Design review of a nanobody against a RelE/ParE family toxin

The starting design is a 126-residue nanobody modelled with its CDR2 and CDR3 loops against a helix and a neighbouring strand of a type II toxin-antitoxin system RelE/ParE family toxin from Pseudomonadota. All structures and binding outcomes here are computed, not measured.

Target sequence: MNAQHAHKLKLILSAMHVAEQADDLRAPASWRLHTLSGRYVGYWSLTVNGNWRVIFKFVGNDIELVDYLDYH

Starting nanobody: QVQLQESGGGLVQAGGSLRLSCAASERIGDNYIVGWFRQGPGKEREFAAAITQLAGATYYADSVKGRFTISRDNDKNTVYLQMNSLKPDDTAVYYCAAGRLYLGRNMGGPEKFDYWGQGTQVTVSS

Folding the sequences together gives this model.
């Protein structure tokens, strides 16, 4: 993991830690917060850099990280 | 199966410092968090500090923030807790734990952690 990805991940994780709802993660717009569909219904996505995504779900007001992966 | 082994506990005077180590028997996956819980006399096990394996993000309970520093050495599969400015109230058994990354109050509490060490005693005398 390069240093730029690590820094952006730390910012995202910090925001997720204090978030209580999805709207808390809509800024900055570069994260491109959105829900997923199909077999990933109920999951959310944030963009870290390029094609890299953090996939997560809410458990009540808390967040469980599901994956960190590269979409091609 | 991952096994966790704590070390570095002991007796120290108030104001002193200790460094705890948590050695994992194998590499812990990137989607995991490793942390420290503590249980003082007559108290429930409470969250102290944690570090994510992905990106090394750190989290602290308010009671230890500014005094404790969590860090990791991925080459040694080891997480450290540097404890400074120790107080008698820090007296506890300190447990290393690992689990899936859950971002919530107190990291979701001890029930969100799948792997536990046996604990190391820290005693802070006045």
């Amino acid at each position: 993991m390069n240093a730029q990805h690590a820094h952006k991940l730390k910012l995202i994780l910090s925001a997720m830690h204090v978030a209580e709802q999805a709207d808390d993660l809509r800024a900055p717009a570069s994260w491109r917060l959105h829900t997923l569909s199909g077999r990933y219904v109920g999951y959310w996505s944030l963009t870290v850099n390029g094609n890299w995504r953090v996939i997560f779900k809410f458990v009540g007001n808390d967040i469980e990280l599901v994956d960190y992966l590269d979409y091609h | 199966q991952v096994q966790l082994q704590e070390s570095g506990g002991g007796l120290v005077q108030a104001g002193g410092s200790l460094r705890l180590s948590c050695a994992a028997s194998e590499r812990i996956g990137d989607n995991y968090i490793v942390g420290w819980f503590r249980q003082g006399p007559g108290k429930e096990r409470e969250f102290a500090a944690a570090i994510t394996q992905l990106a090394g993000a750190t989290y602290y309970a308010d009671s230890v923030k500014g005094r404790f520093t969590i860090s990791r050495d991925n080459d040694k599969n080891t997480v450290y807790l540097q404890m400074n400015s120790l107080k008698p109230d820090d007296t506890a058994v300190y447990y290393c734990a690992a689990g899936r990354l859950y971002l919530g109050r107190n990291m979701g509490g001890p029930e969100k952690f799948d792997y536990w060490g046996q604990g190391t005693q820290v005693t802070v005398s006045s």

Numbering runs sequentially along each chain, not by an antibody scheme. The binder's CDR2 lies mainly along the target helix that carries L9, L13 and H17. Its CDR3 reaches that helix too, and makes backbone hydrogen bonds to target strand residues I63 and L65. Each trial changes the binder and is compared with the baseline, the best design so far.

Trial 1 makes the replacements T to Y at position 52, G to Y at 56 and Y to E at 102. In CDR2, T52 grazes target L13 and G56 grazes target K10, while Y102 in CDR3 rests on target V59 and D62 and hydrogen-bonds to D62. The variant ranks far worse and has no reliable pose. An acid beside D62 or crowding by the new rings could be responsible.

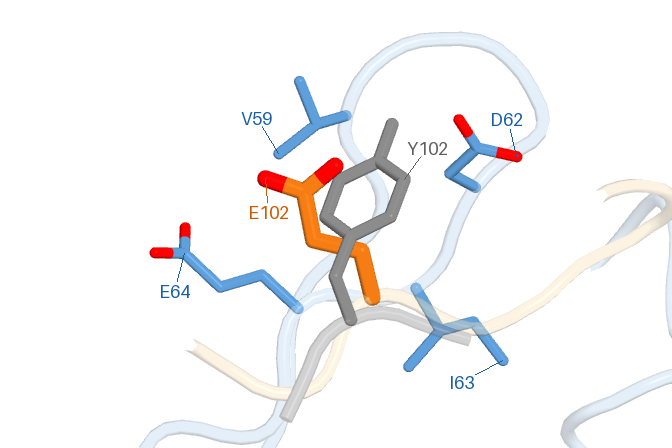
Y to E at position 102 near target V59, D62 and E64, with the old side chain gray, the new one orange and target residues blue. Throughout, dashed lines are the polar contacts of just the one model drawn; the text follows the consensus of the predictions, so the two can differ.

Trial 2 changes L to K at position 54 and A to F at 55. L54 contacts target M1, L9 and Y68, and A55 also meets L9. The pair ranks far worse, with no dependable placement. This largely nonpolar patch may reject the charge, the bulk or both.

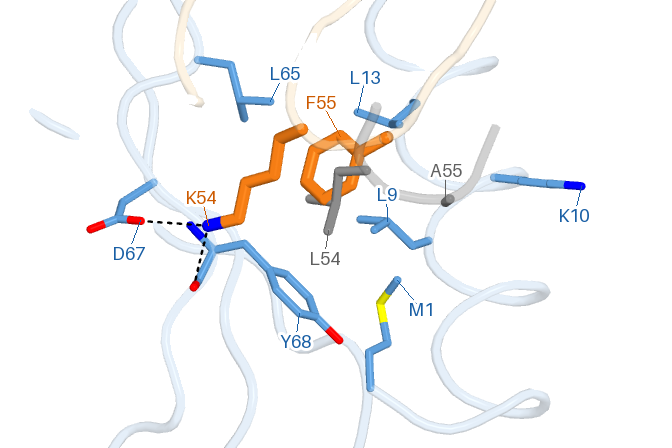
L to K at position 54 and A to F at 55, near target M1, L9 and Y68.

Trial 3 replaces L with Y at position 101, where leucine lies against target L65 and pairs with its backbone. This alone ranks far worse. The pose becomes uncertain, perhaps because a rigid ring cannot fit while the backbones stay paired.

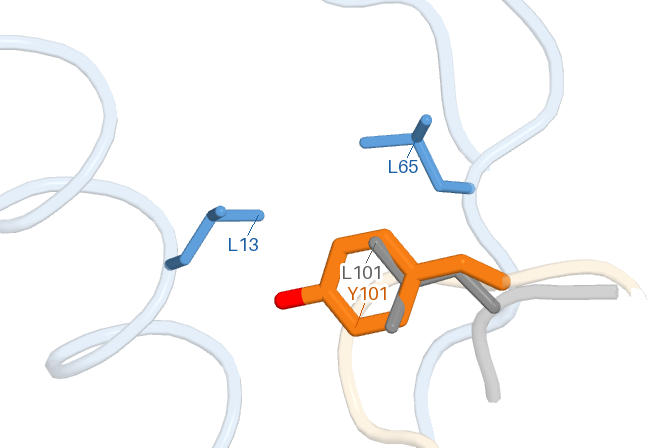
L to Y at position 101, overlaid on the baseline pose beside target L13 and L65.

Trial 4 combines A to D at position 57 with L to I at 103. A57 touches target L13, while L103 nestles against target L13, M16 and H17 and bonds to the backbone of I63. The result ranks worse and lacks a trustworthy pose. Aspartate brings charge to a greasy surface and isoleucine branches nearer the backbone, so either might disturb the fit.

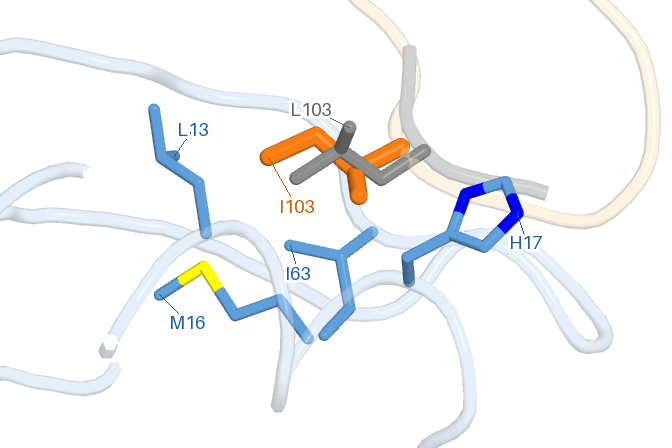
L to I at position 103, with target L13, M16, H17 and I63.

Trial 5 tries A to W at position 57, L to T at 103 and G to K at 104. The first two old residues share target L13, and the backbone of G104 hydrogen-bonds to target H17. Together they rank worse, and no clear pose emerges. Lost nonpolar surface at 103 or added bulk at the other sites could explain it.

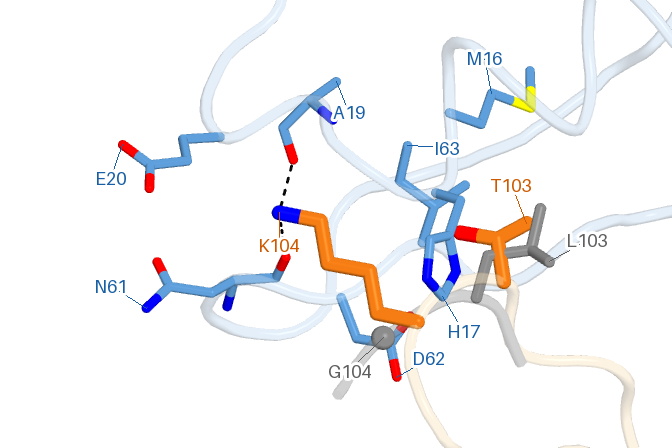
L to T at position 103 and G to K at 104, near target M16, H17 and I63.

Trial 6 changes only L to R at position 103, the residue bridging the target's helix and its I63. The design ranks far worse and cannot be placed with confidence. A long, charged side chain probably suits the nonpolar surface of target L13 and M16 poorly.

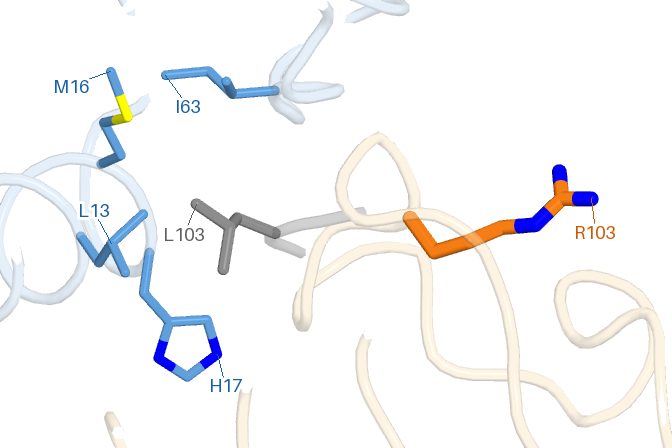
L to R at position 103, overlaid on the baseline pose with target L13, M16, H17 and I63.

Trial 7 brings L to F at position 54, L to Y at 103 and M to N at 107. The leucines cover the target patches around L9 and M16 respectively, and M107 in CDR3 brushes target H17. This set ranks far worse. Its pose is unresolved, possibly because rings are too large for spaces that fit leucine.

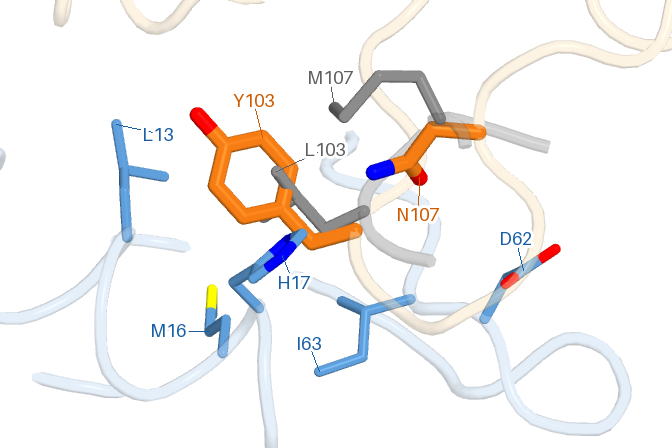
L to Y at position 103 and M to N at 107, near target L13, M16 and H17.

Trial 8 replaces Y with R at position 59, where the CDR2 tyrosine leans on target H17. The change ranks far worse, leaving no credible pose. A flexible, charged side chain may be a poor substitute for a ring against histidine.

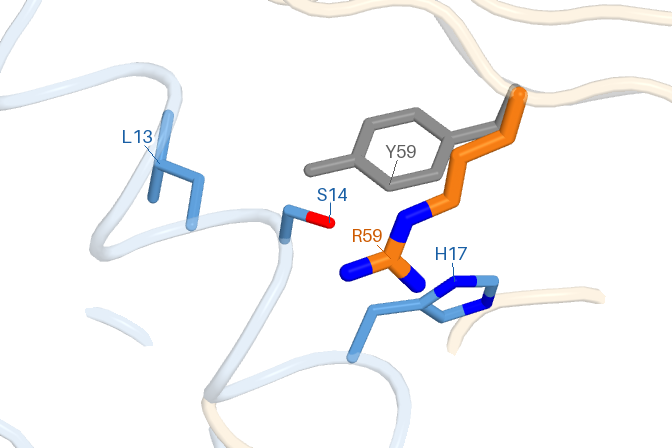
Y to R at position 59, overlaid on the baseline pose near target L13, S14 and H17.

Trial 9 pairs V to L at position 34 with A to V at 57. V34 in CDR1 has no lasting target contact, and A57 touches target L13. The variant ranks better and becomes the baseline, with both replacements kept. V57 reaches target K10 as well as L13, while L34 still makes no stable contact. Fuller packing on the helix is a plausible reason, though L34 could help from within the nanobody.

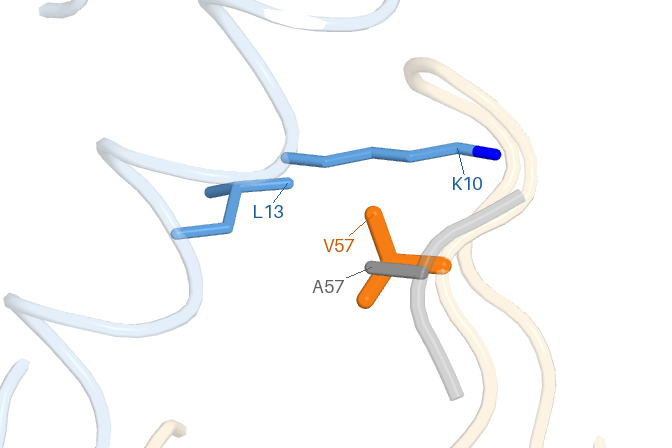
A to V at position 57, with target K10 and L13.

Trial 10 changes G to L at position 109, a CDR3 site with no persistent target contact. It ranks better and is carried forward. The leucine makes no steady contact either, so contacts do not explain the gain; it may restrain the loop.

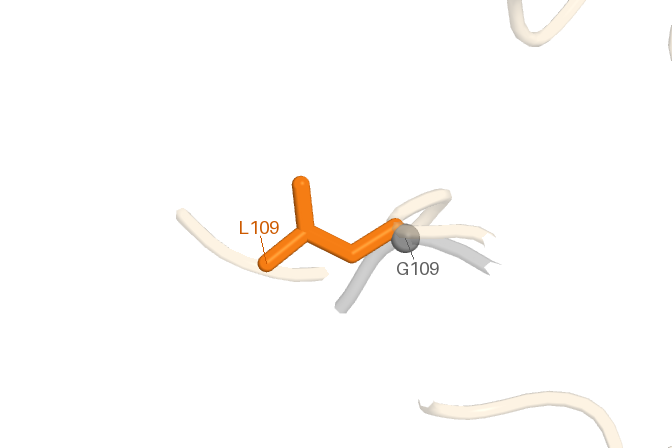
G to L at position 109, with no target residue close enough to be drawn.

Trial 11 makes three CDR3 replacements: R to K at position 105, E to S at 111 and D to A at 114. R105 forms a salt bridge with target E20 and a backbone hydrogen bond to target D62, while neither acid engages the target steadily. The combination ranks better, and all three enter the baseline. K105 keeps the D62 bond but loses the salt bridge, and S111 and A114 gain no steady contacts. Removing negative charge might help near the target's acidic strand, but the contacts offer no explanation.

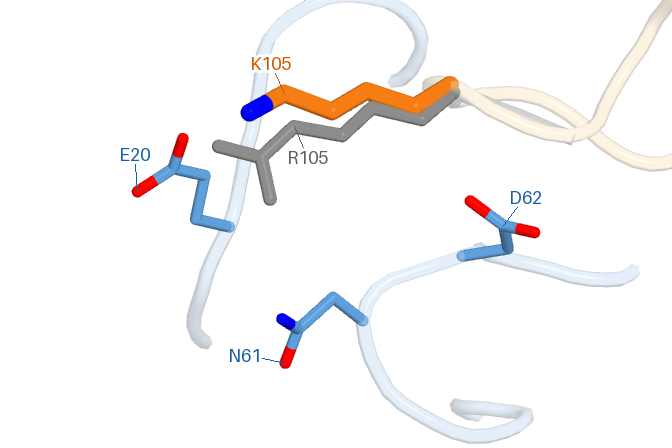
R to K at position 105, near target E20, N61 and D62.

Trial 12 introduces L to T at position 54, Y to H at 59 and L to P at 103. In this baseline L54 meets target L9 and Y68, Y59 meets H17, and L103 still spans helix and strand. The design ranks far worse, without a reliable pose. All three side chains shrink, and proline also lacks the amide hydrogen that strand pairing can require.

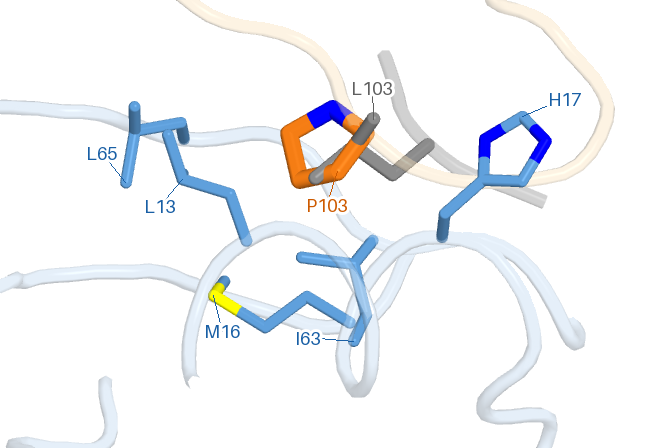
L to P at position 103, among target L13, M16, H17, I63 and L65.

Trial 13 changes R to F at position 100 and Y to F at 102. R100 in CDR3 forms a salt bridge with target E64, and Y102 now hydrogen-bonds to that same acid while packing on it and target V59. The pair ranks far worse. F100 only skims E64, F102 lies against target V59, D62 and E64, and binder L101 picks up target L13. The extra packing apparently cannot make up for the lost polar bonds.

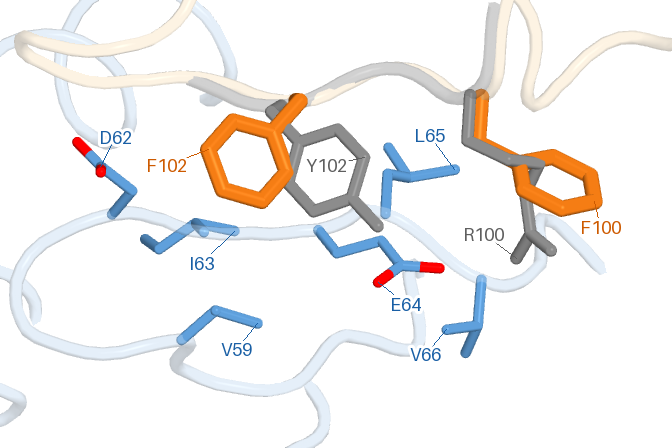
R to F at position 100 and Y to F at 102, near target V59, D62 and E64.

Trial 14 replaces Y with N at position 59, the ring resting on target H17. It ranks worse. Asparagine hydrogen-bonds to H17 instead, which suggests that broad packing is worth more here than a polar link.

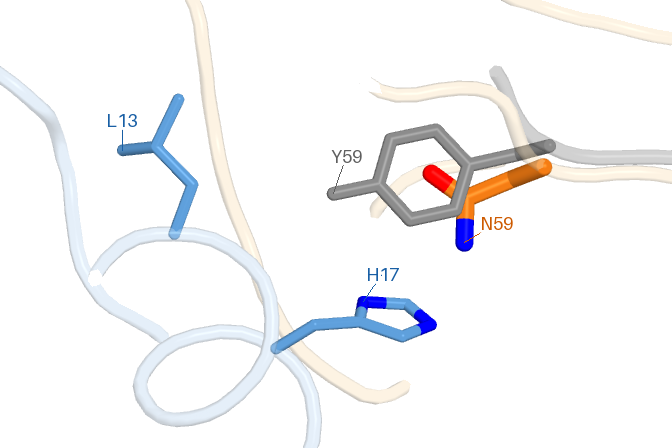
Y to N at position 59, beside target L13 and H17.

Trial 15 combines V to Q at position 57, R to Y at 100 and K to M at 105. V57 sits on target K10 and L13, R100 pairs with E64, and the K105 backbone bonds to D62. The outcome ranks far worse, and the placement is uncertain. Losing positive charge near the acids could contribute, as could a polar group against L13.

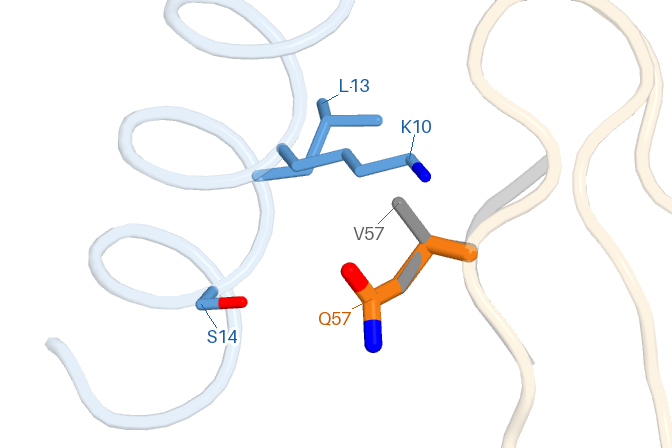
V to Q at position 57, overlaid on the baseline pose with target K10, L13 and S14.

Trial 16 tries R to E at position 100, L to S at 103 and G to K at 104. The old residues hold target E64, the patch around M16, and H17 respectively. This variant ranks far worse and yields no convincing pose. Repulsion from E64, lost packing and crowding at the glycine site are all candidates.

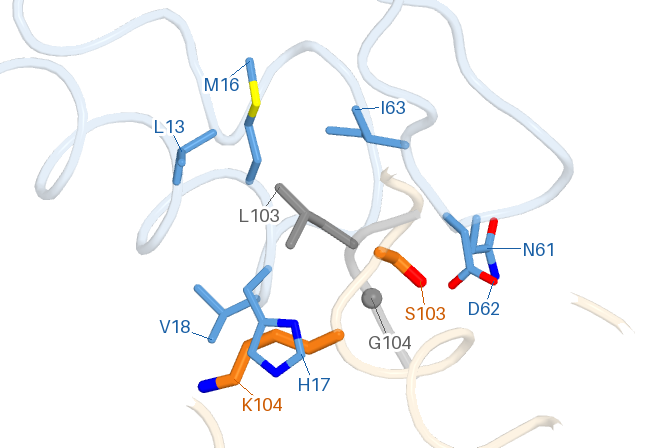
L to S at position 103 and G to K at 104, overlaid on the baseline pose near target M16, H17 and I63.

Trial 17 changes just R to W at position 100, the salt-bridge partner of target E64. On its own it ranks far worse. Tryptophan only grazes target L65 and V66, binder Y102 moves its hydrogen bond from E64 to D62, and binder N31 loses its packing on L65. Arginine therefore seems to support neighbouring contacts besides supplying charge.

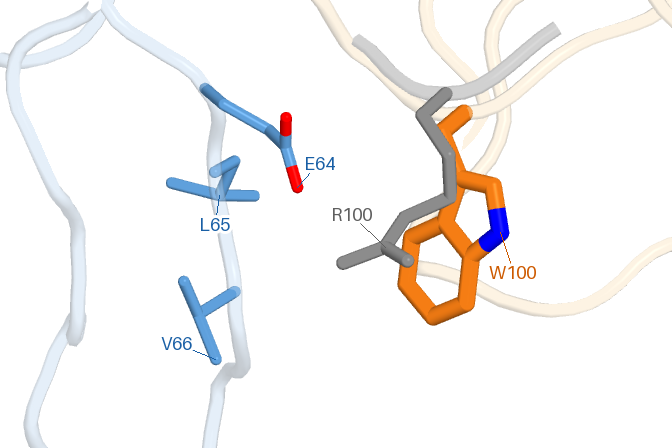
R to W at position 100, with target E64, L65 and V66.

Trial 18 makes the replacements D to N at position 30, A to P at 55 and L to V at 101. D30 in CDR1 lightly touches target L65 and Y68, A55 meets L9, and L101 packs and pairs with L65. The set ranks worse. Yet N30 settles on Y68, P55 reaches target A6, L9 and K10, V101 keeps the L65 contacts, and the binder's L54 backbone bonds to Y68. Binder Y102 again trades E64 for D62, which may matter, but the contacts do not clearly explain the decline.

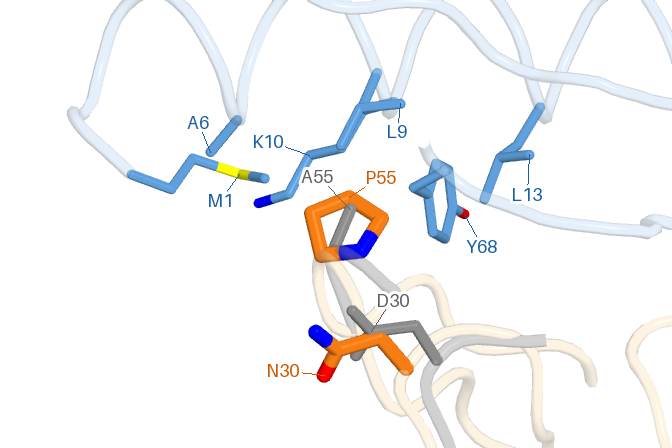
D to N at position 30 and A to P at 55, near target A6, L9, K10 and Y68.

Trial 19 replaces Y with G at position 59, removing the side chain that lies on target H17. The design ranks worse. Glycine makes no lasting contact, again pointing to the value of the ring's packing.

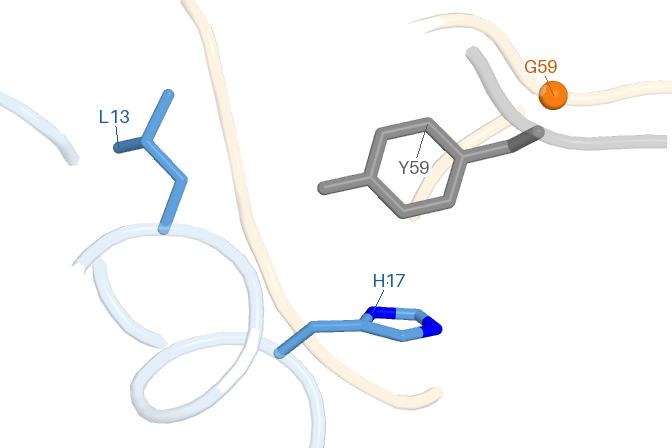
Y to G at position 59, near target L13 and H17.

The best design overall comes from trial 11 and carries L34, V57, K105, L109, S111 and A114. It ranks far better than the start, and its predicted interface is moderately confident.

Final nanobody: QVQLQESGGGLVQAGGSLRLSCAASERIGDNYILGWFRQGPGKEREFAAAITQLAGVTYYADSVKGRFTISRDNDKNTVYLQMNSLKPDDTAVYYCAAGRLYLGKNMGLPSKFAYWGQGTQVTVSS

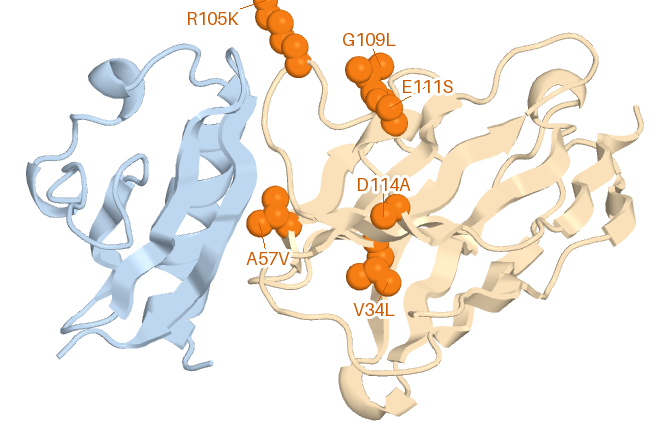
The final complex, with the target pale blue, the binder pale orange and side chains that differ from the start as orange spheres.

The predictions favor a binder that pairs with the target's strand while covering its helix with compact nonpolar side chains. Binder L101 and L103 do both between them, bonding to the backbones of target L65 and I63, with L103 reaching L13, M16 and H17. Tyrosine at 101 and arginine at 103 each rank far worse alone, and no variant that alters 103 improves on its baseline.

At the acidic strand, the predictions favor binder R100 against target E64, with Y102 bonding to the same acid and the K105 backbone and N106 holding D62. Along the helix, they favor binder Y59 on target H17, over arginine, asparagine or glycine. Binder L54, A55 and V57 cover target L9, K10 and L13, and G104 bonds to H17, though these positions are tested only in combinations. Leucine at 109 helps without a steady target contact. The changes to avoid are charge on the nonpolar patches, rings in place of the interface leucines and loss of the E64 salt bridge, and added contacts alone do not ensure stronger predicted binding.